# Side-chain contributions at the interface of a minibinder and a YdhG-like domain

The target is a bacterial YdhG-like domain-containing protein.

Target sequence: MTALKTRPNACPVQHYLAGITDNTRRLDGEALVTLFARVTGYRPVMWGDSIVGFGQYHYRNSAGEFSWLMTGFSVRSRNLTLYVMQGFEGLETELARLGKLRHAKSCLYLPRLASVDVQMLEGFLEVVVADMRRRYPCSEVDLSSLVDDAD

Starting minibinder sequence: SNEVLKGLSDEELQKLFEKLAEWLKEQVREEYGEEVAEKFDPEEVRKAMKEIYEVNGSDSRDWAQDLLASLPPKYNLYVVSVEDILSFAESQ

All structures and binding changes here come from computational predictions of each variant's interface, not from measurements.

## Binder helix 4 and its neighbours

The first step pairs Q65W with N76H and is expected to leave affinity about unchanged. Binder Gln65 hydrogen-bonds to target Ser50, whereas Trp65 bonds to target Asp49 and spreads across Thr6, Gly48, Ile51 and Arg76. In the binder's loop, His76 preserves the bond to target Asn61. The added surface may offset losses elsewhere, and the starting design is retained.

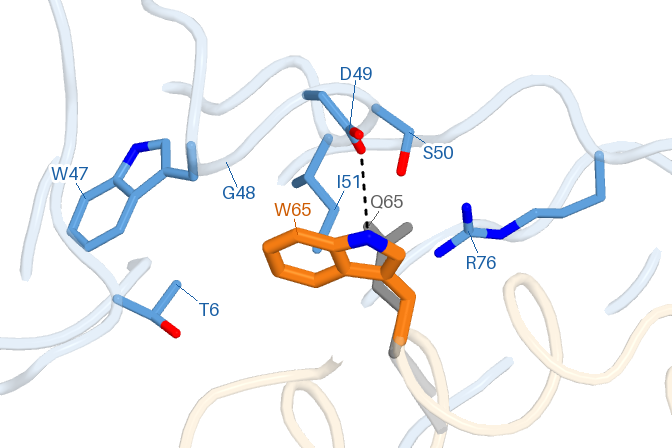
Q65W, with the old side chain in gray, the new one in orange, and target residues including Asp49, Ser50 and Ile51 in blue. Throughout, dashed lines are the polar contacts of just the one model drawn; a bond that most other predictions lack is treated as absent in the text.

Combining D66Q with E83N is expected to reduce affinity sharply. Binder Asp66 forms a salt bridge with target Arg76 and hydrogen-bonds to target Tyr83 and Tyr109, while binder Glu83 lies near the like-charged target Asp49. The variant cannot be placed reliably on the target. Losing the charge at position 66 is the likelier cause, although the edits are not separated.

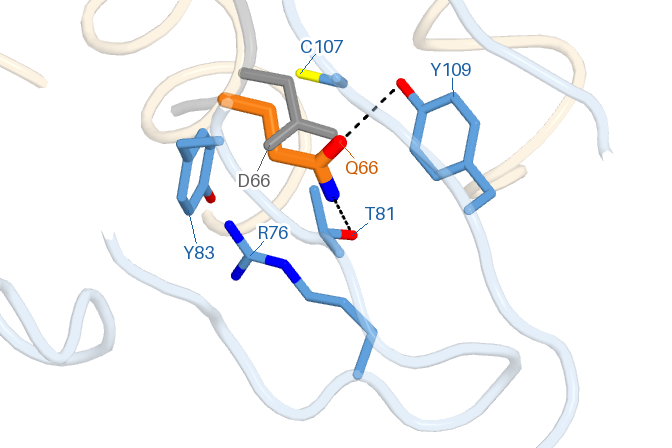
D66Q beside target Arg76, Tyr83 and Tyr109.

With E51Y and E83K, affinity is expected to fall. Tyr51, in binder helix 3, rests against target His103 and Ala104 and bonds to the His103 backbone. Binder Lys83 removes the negative charge near target Asp49 but finds no stable partner, and binder Asn56 exchanges its bond to target Asn79 for one to Arg78. These contacts do not readily explain the decline.

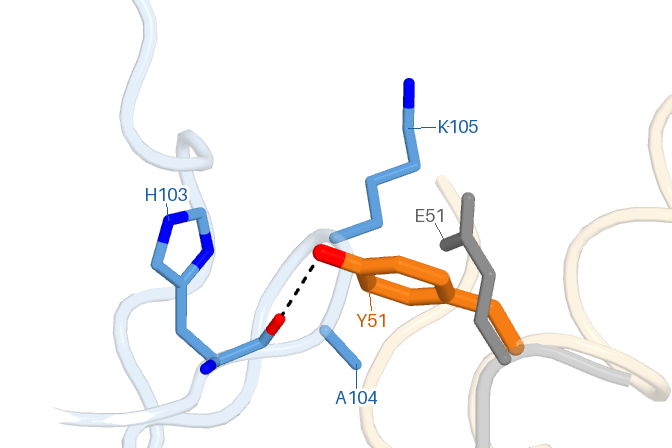
E51Y near target His103, Ala104 and Lys105.

The next step, Q65K with D66F, is expected to reduce affinity greatly. No dependable bound arrangement emerges, so only the old contacts offer clues. Phenylalanine cannot reproduce the salt bridge and hydrogen bonds of binder Asp66, and lysine would bring a positive charge near target Arg76. The starting sequence remains the best design so far.

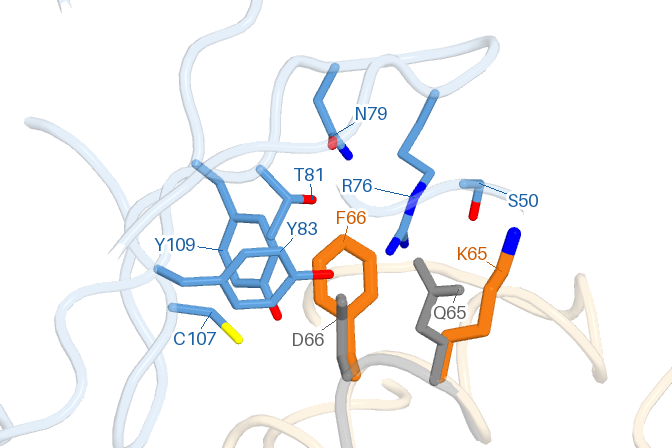
Q65K and D66F laid onto the earlier design's pose, with target Ser50, Arg76, Tyr83 and Tyr109.

## The surface around target Tyr83

Together, E31N and A69V are expected to enhance affinity, and both are carried forward. In binder helix 4, Ala69 touches target Tyr83, and the branched Val69 also reaches target Met85. Asn31, in binder helix 1, gives up the glutamate's bond to target Thr2, while binder Asn76 gains one to target Tyr59. Better filling of a hydrophobic patch is a plausible explanation, though neither edit is tested alone.

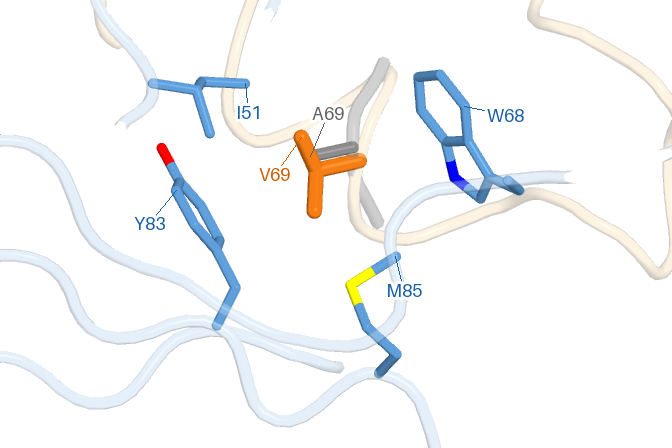
A69V among target Ile51, Trp68, Tyr83 and Met85.

Introducing V69W and P72W is expected to reduce affinity substantially. Binder Trp69 extends to target Thr6, Ile51 and Trp68, and binder Trp72 adds target Leu4 to the proline's contact with Trp68. However, binder Gln65 loses a bond to target Tyr83, and binder Ser70 no longer lies against target Lys105. The bulky rings may prevent the helix from seating closely, despite touching more of the target.

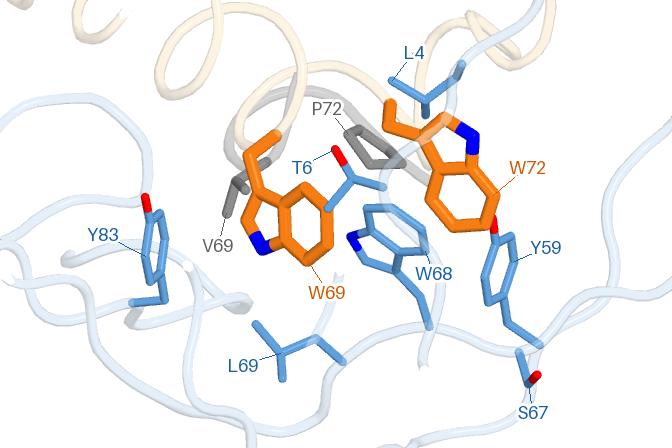
V69W and P72W with target Leu4, Thr6, Trp68 and Tyr83.

A large reduction in affinity is expected from D66I with L71A. Binder Ile66 still touches target Cys107 but forfeits the polar bonds to target Arg76, Tyr83 and Tyr109. Binder Leu71 only grazes target Lys105, and alanine has no lasting contact there. As with glutamine and phenylalanine, the result suggests that position 66 needs its carboxylate.

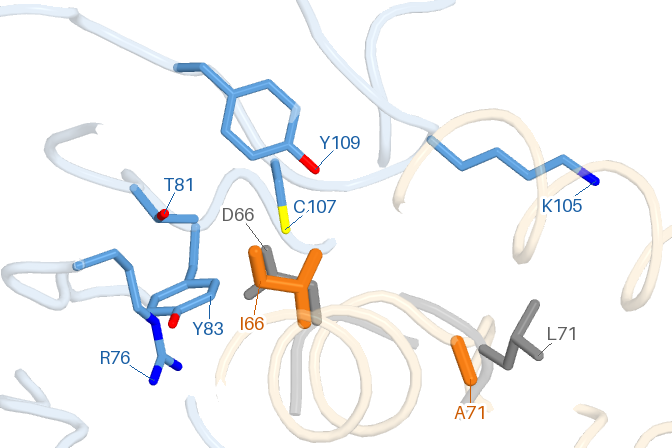
D66I and L71A with target Arg76, Tyr83, Lys105 and Cys107.

## The binder loop and positions 56 and 65

The pair N56L and Y78M is expected to enhance affinity, making this variant the best design so far. Binder Asn56 is only loosely engaged at this stage, whereas leucine settles against the ring of target Tyr109. In the binder loop, Met78 gives up target Phe66 and a bond to Tyr59 but extends the backbone pairing from target Lys5 to Thr6. Either the hydrophobic contact or the longer pairing could account for the gain.

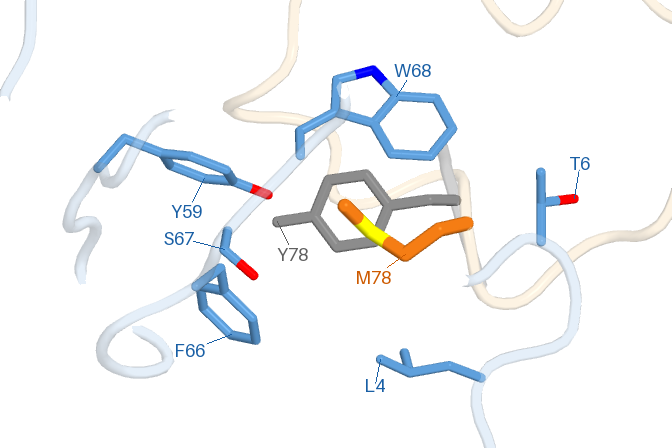
Y78M beside target Leu4, Thr6, Tyr59 and Trp68.

On this background, Q65Y with S70A is expected to reduce affinity sharply. Binder Gln65 here hydrogen-bonds to target Ser50, Ser74 and Tyr83, while tyrosine engages target Asp49 and Arg76 instead. The backbone bond of binder residue 70 shifts from target Lys105 to Ser106. Losing the glutamine's bonds may matter, but the earlier tolerance of tryptophan makes that an incomplete explanation.

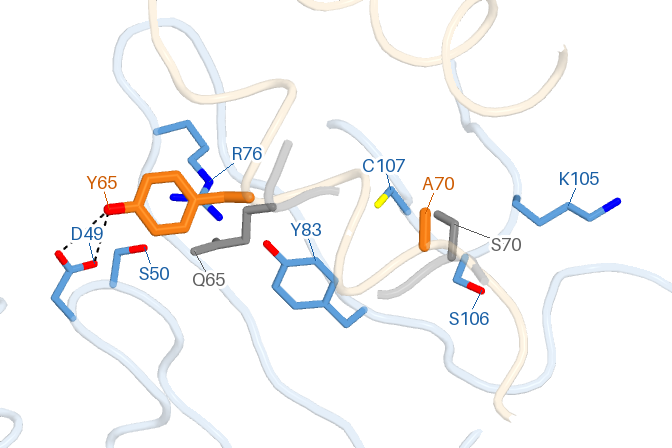
Q65Y and S70A with target Asp49, Ser50, Arg76 and Ser106.

L56F and Q65L are jointly expected to reduce affinity. Binder Phe56 stays on target Tyr109 and adds contacts with Arg78 and Asn79. Binder Leu65 still meets target Ile51, but its side chain cannot bond to the surrounding hydroxyl groups. Leucine may sacrifice those bonds without offering the broad compensating surface of tryptophan.

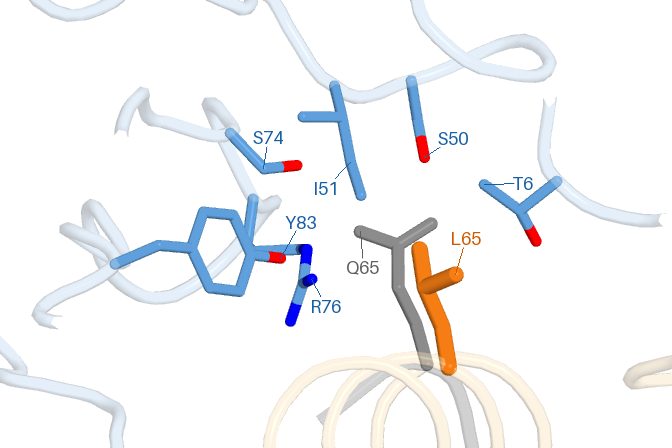
Q65L among target Ser50, Ile51, Ser74 and Tyr83.

The loop edits N76Q and V80W are expected to reduce affinity. Binder Asn76 bonds to target Tyr59 and Asn61 and touches Phe66, whereas the longer glutamine makes only a backbone bond to Tyr59. Binder Trp80 loses the valine's backbone bond to target Thr6 and merely brushes the surface. The loop appears to fit better with the smaller pair.

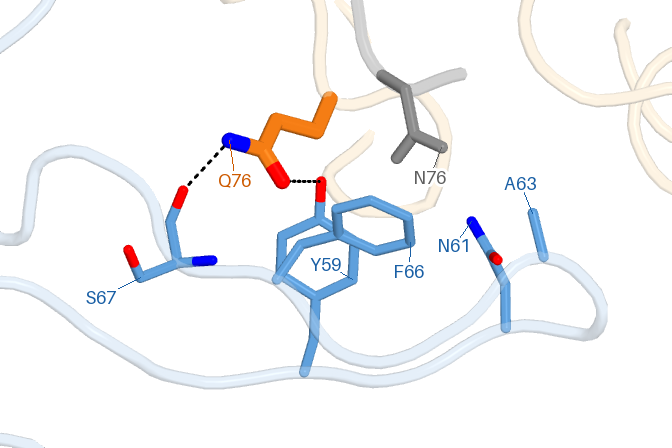
N76Q near target Tyr59, Asn61 and Phe66.

When Q65E accompanies the reversion M78Y, affinity is expected to drop. Binder Glu65 keeps target Ser50 and Ile51 and gains a salt bridge to Arg76, but loses the bonds to Ser74 and Tyr83. Binder Tyr78 contacts only target Trp68, without the methionine's backbone pairing. Either loss could outweigh the new charge pair, and the best design so far is unchanged.

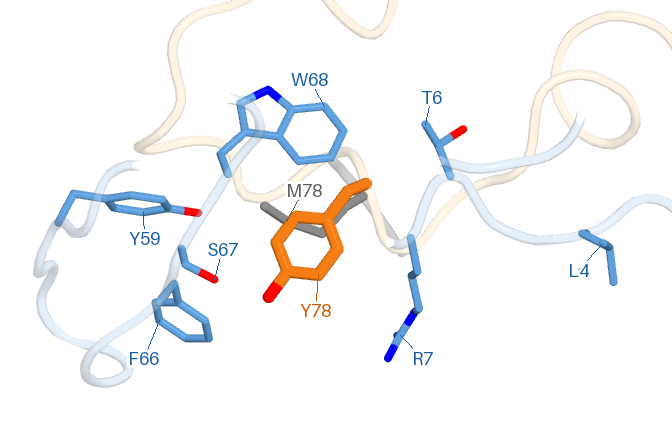
M78Y with target Leu4, Thr6, Tyr59 and Trp68.

## The flanks of the interface

For Y32F with the reversion L56N, little change in affinity is expected, and neither edit is kept. Phe32, in binder helix 1, retains target Ala63 and Phe66 and adds Thr2, suggesting that the hydroxyl is dispensable. Binder Asn56 touches target Tyr109 and bonds to Asn79. Unless the edits offset each other, position 56 accepts asparagine about as well as leucine.

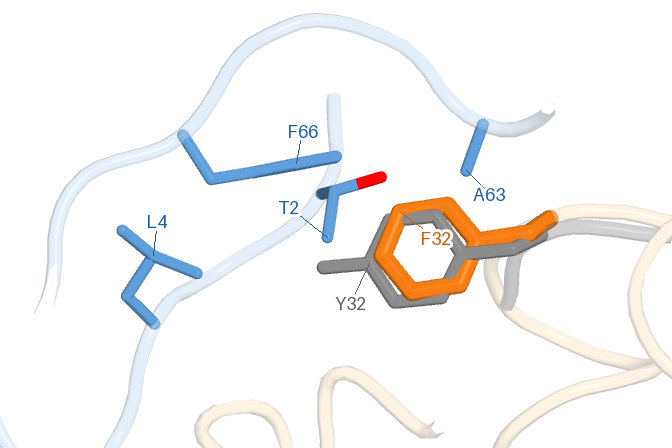
Y32F beside target Thr2, Leu4, Ala63 and Phe66.

The step combining V55W and D62Q is expected to reduce affinity. Binder Trp55 keeps the valine's contacts with target Arg102 and Tyr109 and reaches Asn79, but neighbouring binder Glu54 loses its backbone bond to Arg102. Binder Gln62 replaces a salt bridge to target Arg76 with a hydrogen bond. Crowding and weaker charge pairing are both plausible causes.

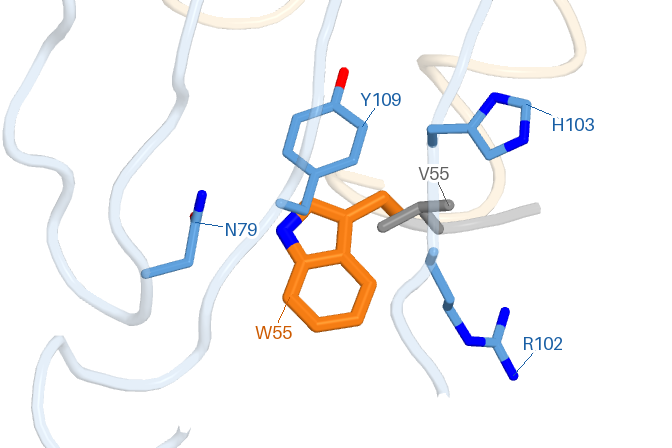
V55W among target Asn79, Arg102, His103 and Tyr109.

With V55L and S81E, the expected effect is reduced affinity. Binder Leu55 adds target Ala104 to the valine's partners, and binder Glu81 lies against target Lys5 as serine does, without forming a salt bridge. Elsewhere, binder Glu51, Pro73 and Lys74 lose contacts with target Lys105, Tyr57 and Asn61, respectively. The edited side chains offer no clear explanation, though the binder may shift slightly.

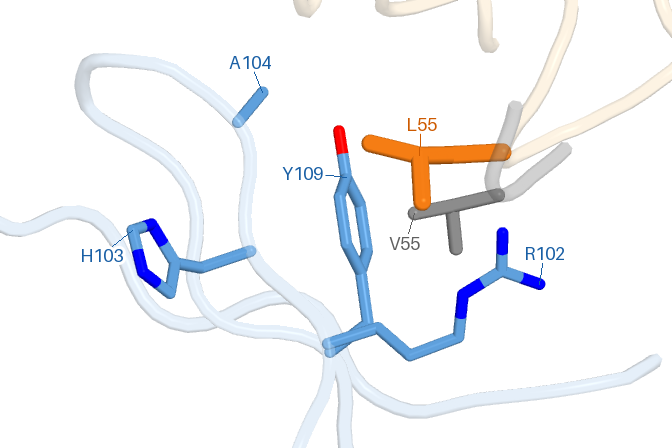
V55L near target Arg102, Ala104 and Tyr109.

Pairing P72T with M78Y is expected to enhance affinity, and both edits are kept. Binder Pro72 scarcely reaches target Lys105, whereas Thr72 rests on target Trp68. Binder Tyr78 also meets that ring, again without the backbone pairing. Binder Ala48 and Ile52 gain contact with target Lys105, which loses its salt bridge to binder Glu44. Since M78Y accompanies a decline when paired with Q65E, the partner edit seems to matter, and replacing proline may help helix 4 settle.

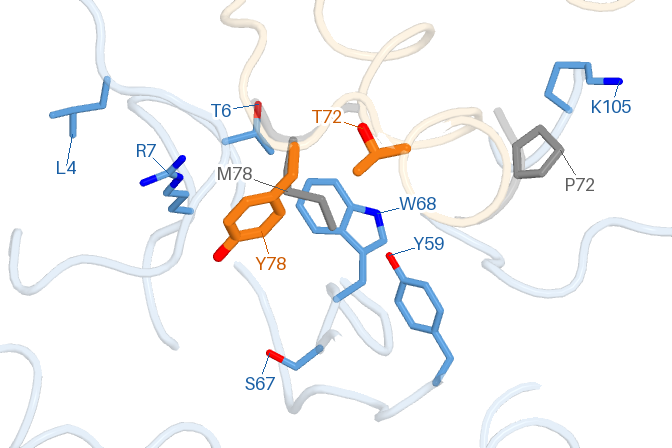
M78Y and P72T with target Thr6, Tyr59, Trp68 and Lys105.

## The interface as a whole

The best design overall carries E31N, N56L, A69V and P72T, with Tyr78 restored, and is expected to have much higher affinity than the starting design.

Final sequence: SNEVLKGLSDEELQKLFEKLAEWLKEQVRENYGEEVAEKFDPEEVRKAMKEIYEVLGSDSRDWAQDLLVSLTPKYNLYVVSVEDILSFAESQ

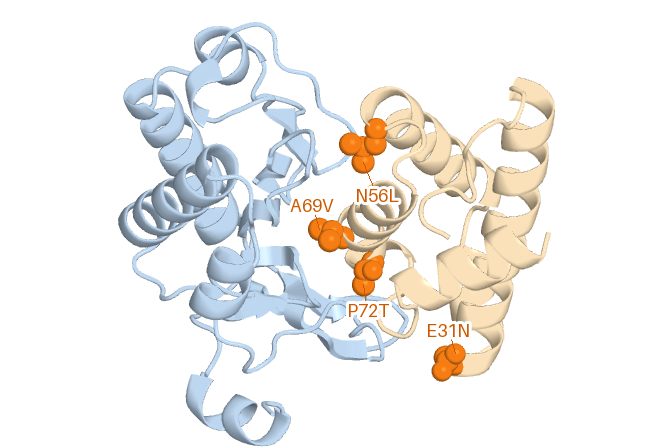
The final complex, with the target in pale blue, the binder in pale orange, and side chains that differ from the start as orange spheres.

The predictions favor a polar anchor on binder helix 4. Asp66 has the strongest support, bridging to target Arg76 and bonding to target Tyr83 and Tyr109, with binder Asp62 sharing the arginine. Glutamine suits binder position 65, facing target Ser50 and Ile51, and no variant replacing it ranks higher.

Around this anchor, they favor modestly sized binder side chains: Val69 against target Tyr83 and Met85, Thr72 against target Trp68, Val55 and Leu56 against target Tyr109, and Asn76 bonded to target Asn61. Binder positions 32, 56 and 78 appear more permissive.

The predictions argue against neutralizing the anchoring aspartates, enlarging Val55, or placing tryptophans at binder positions 69, 72 and 80. Because the edits come in pairs, these preferences remain inferences, but they suggest that matching the target's charge and shape matters more than simply covering more of it.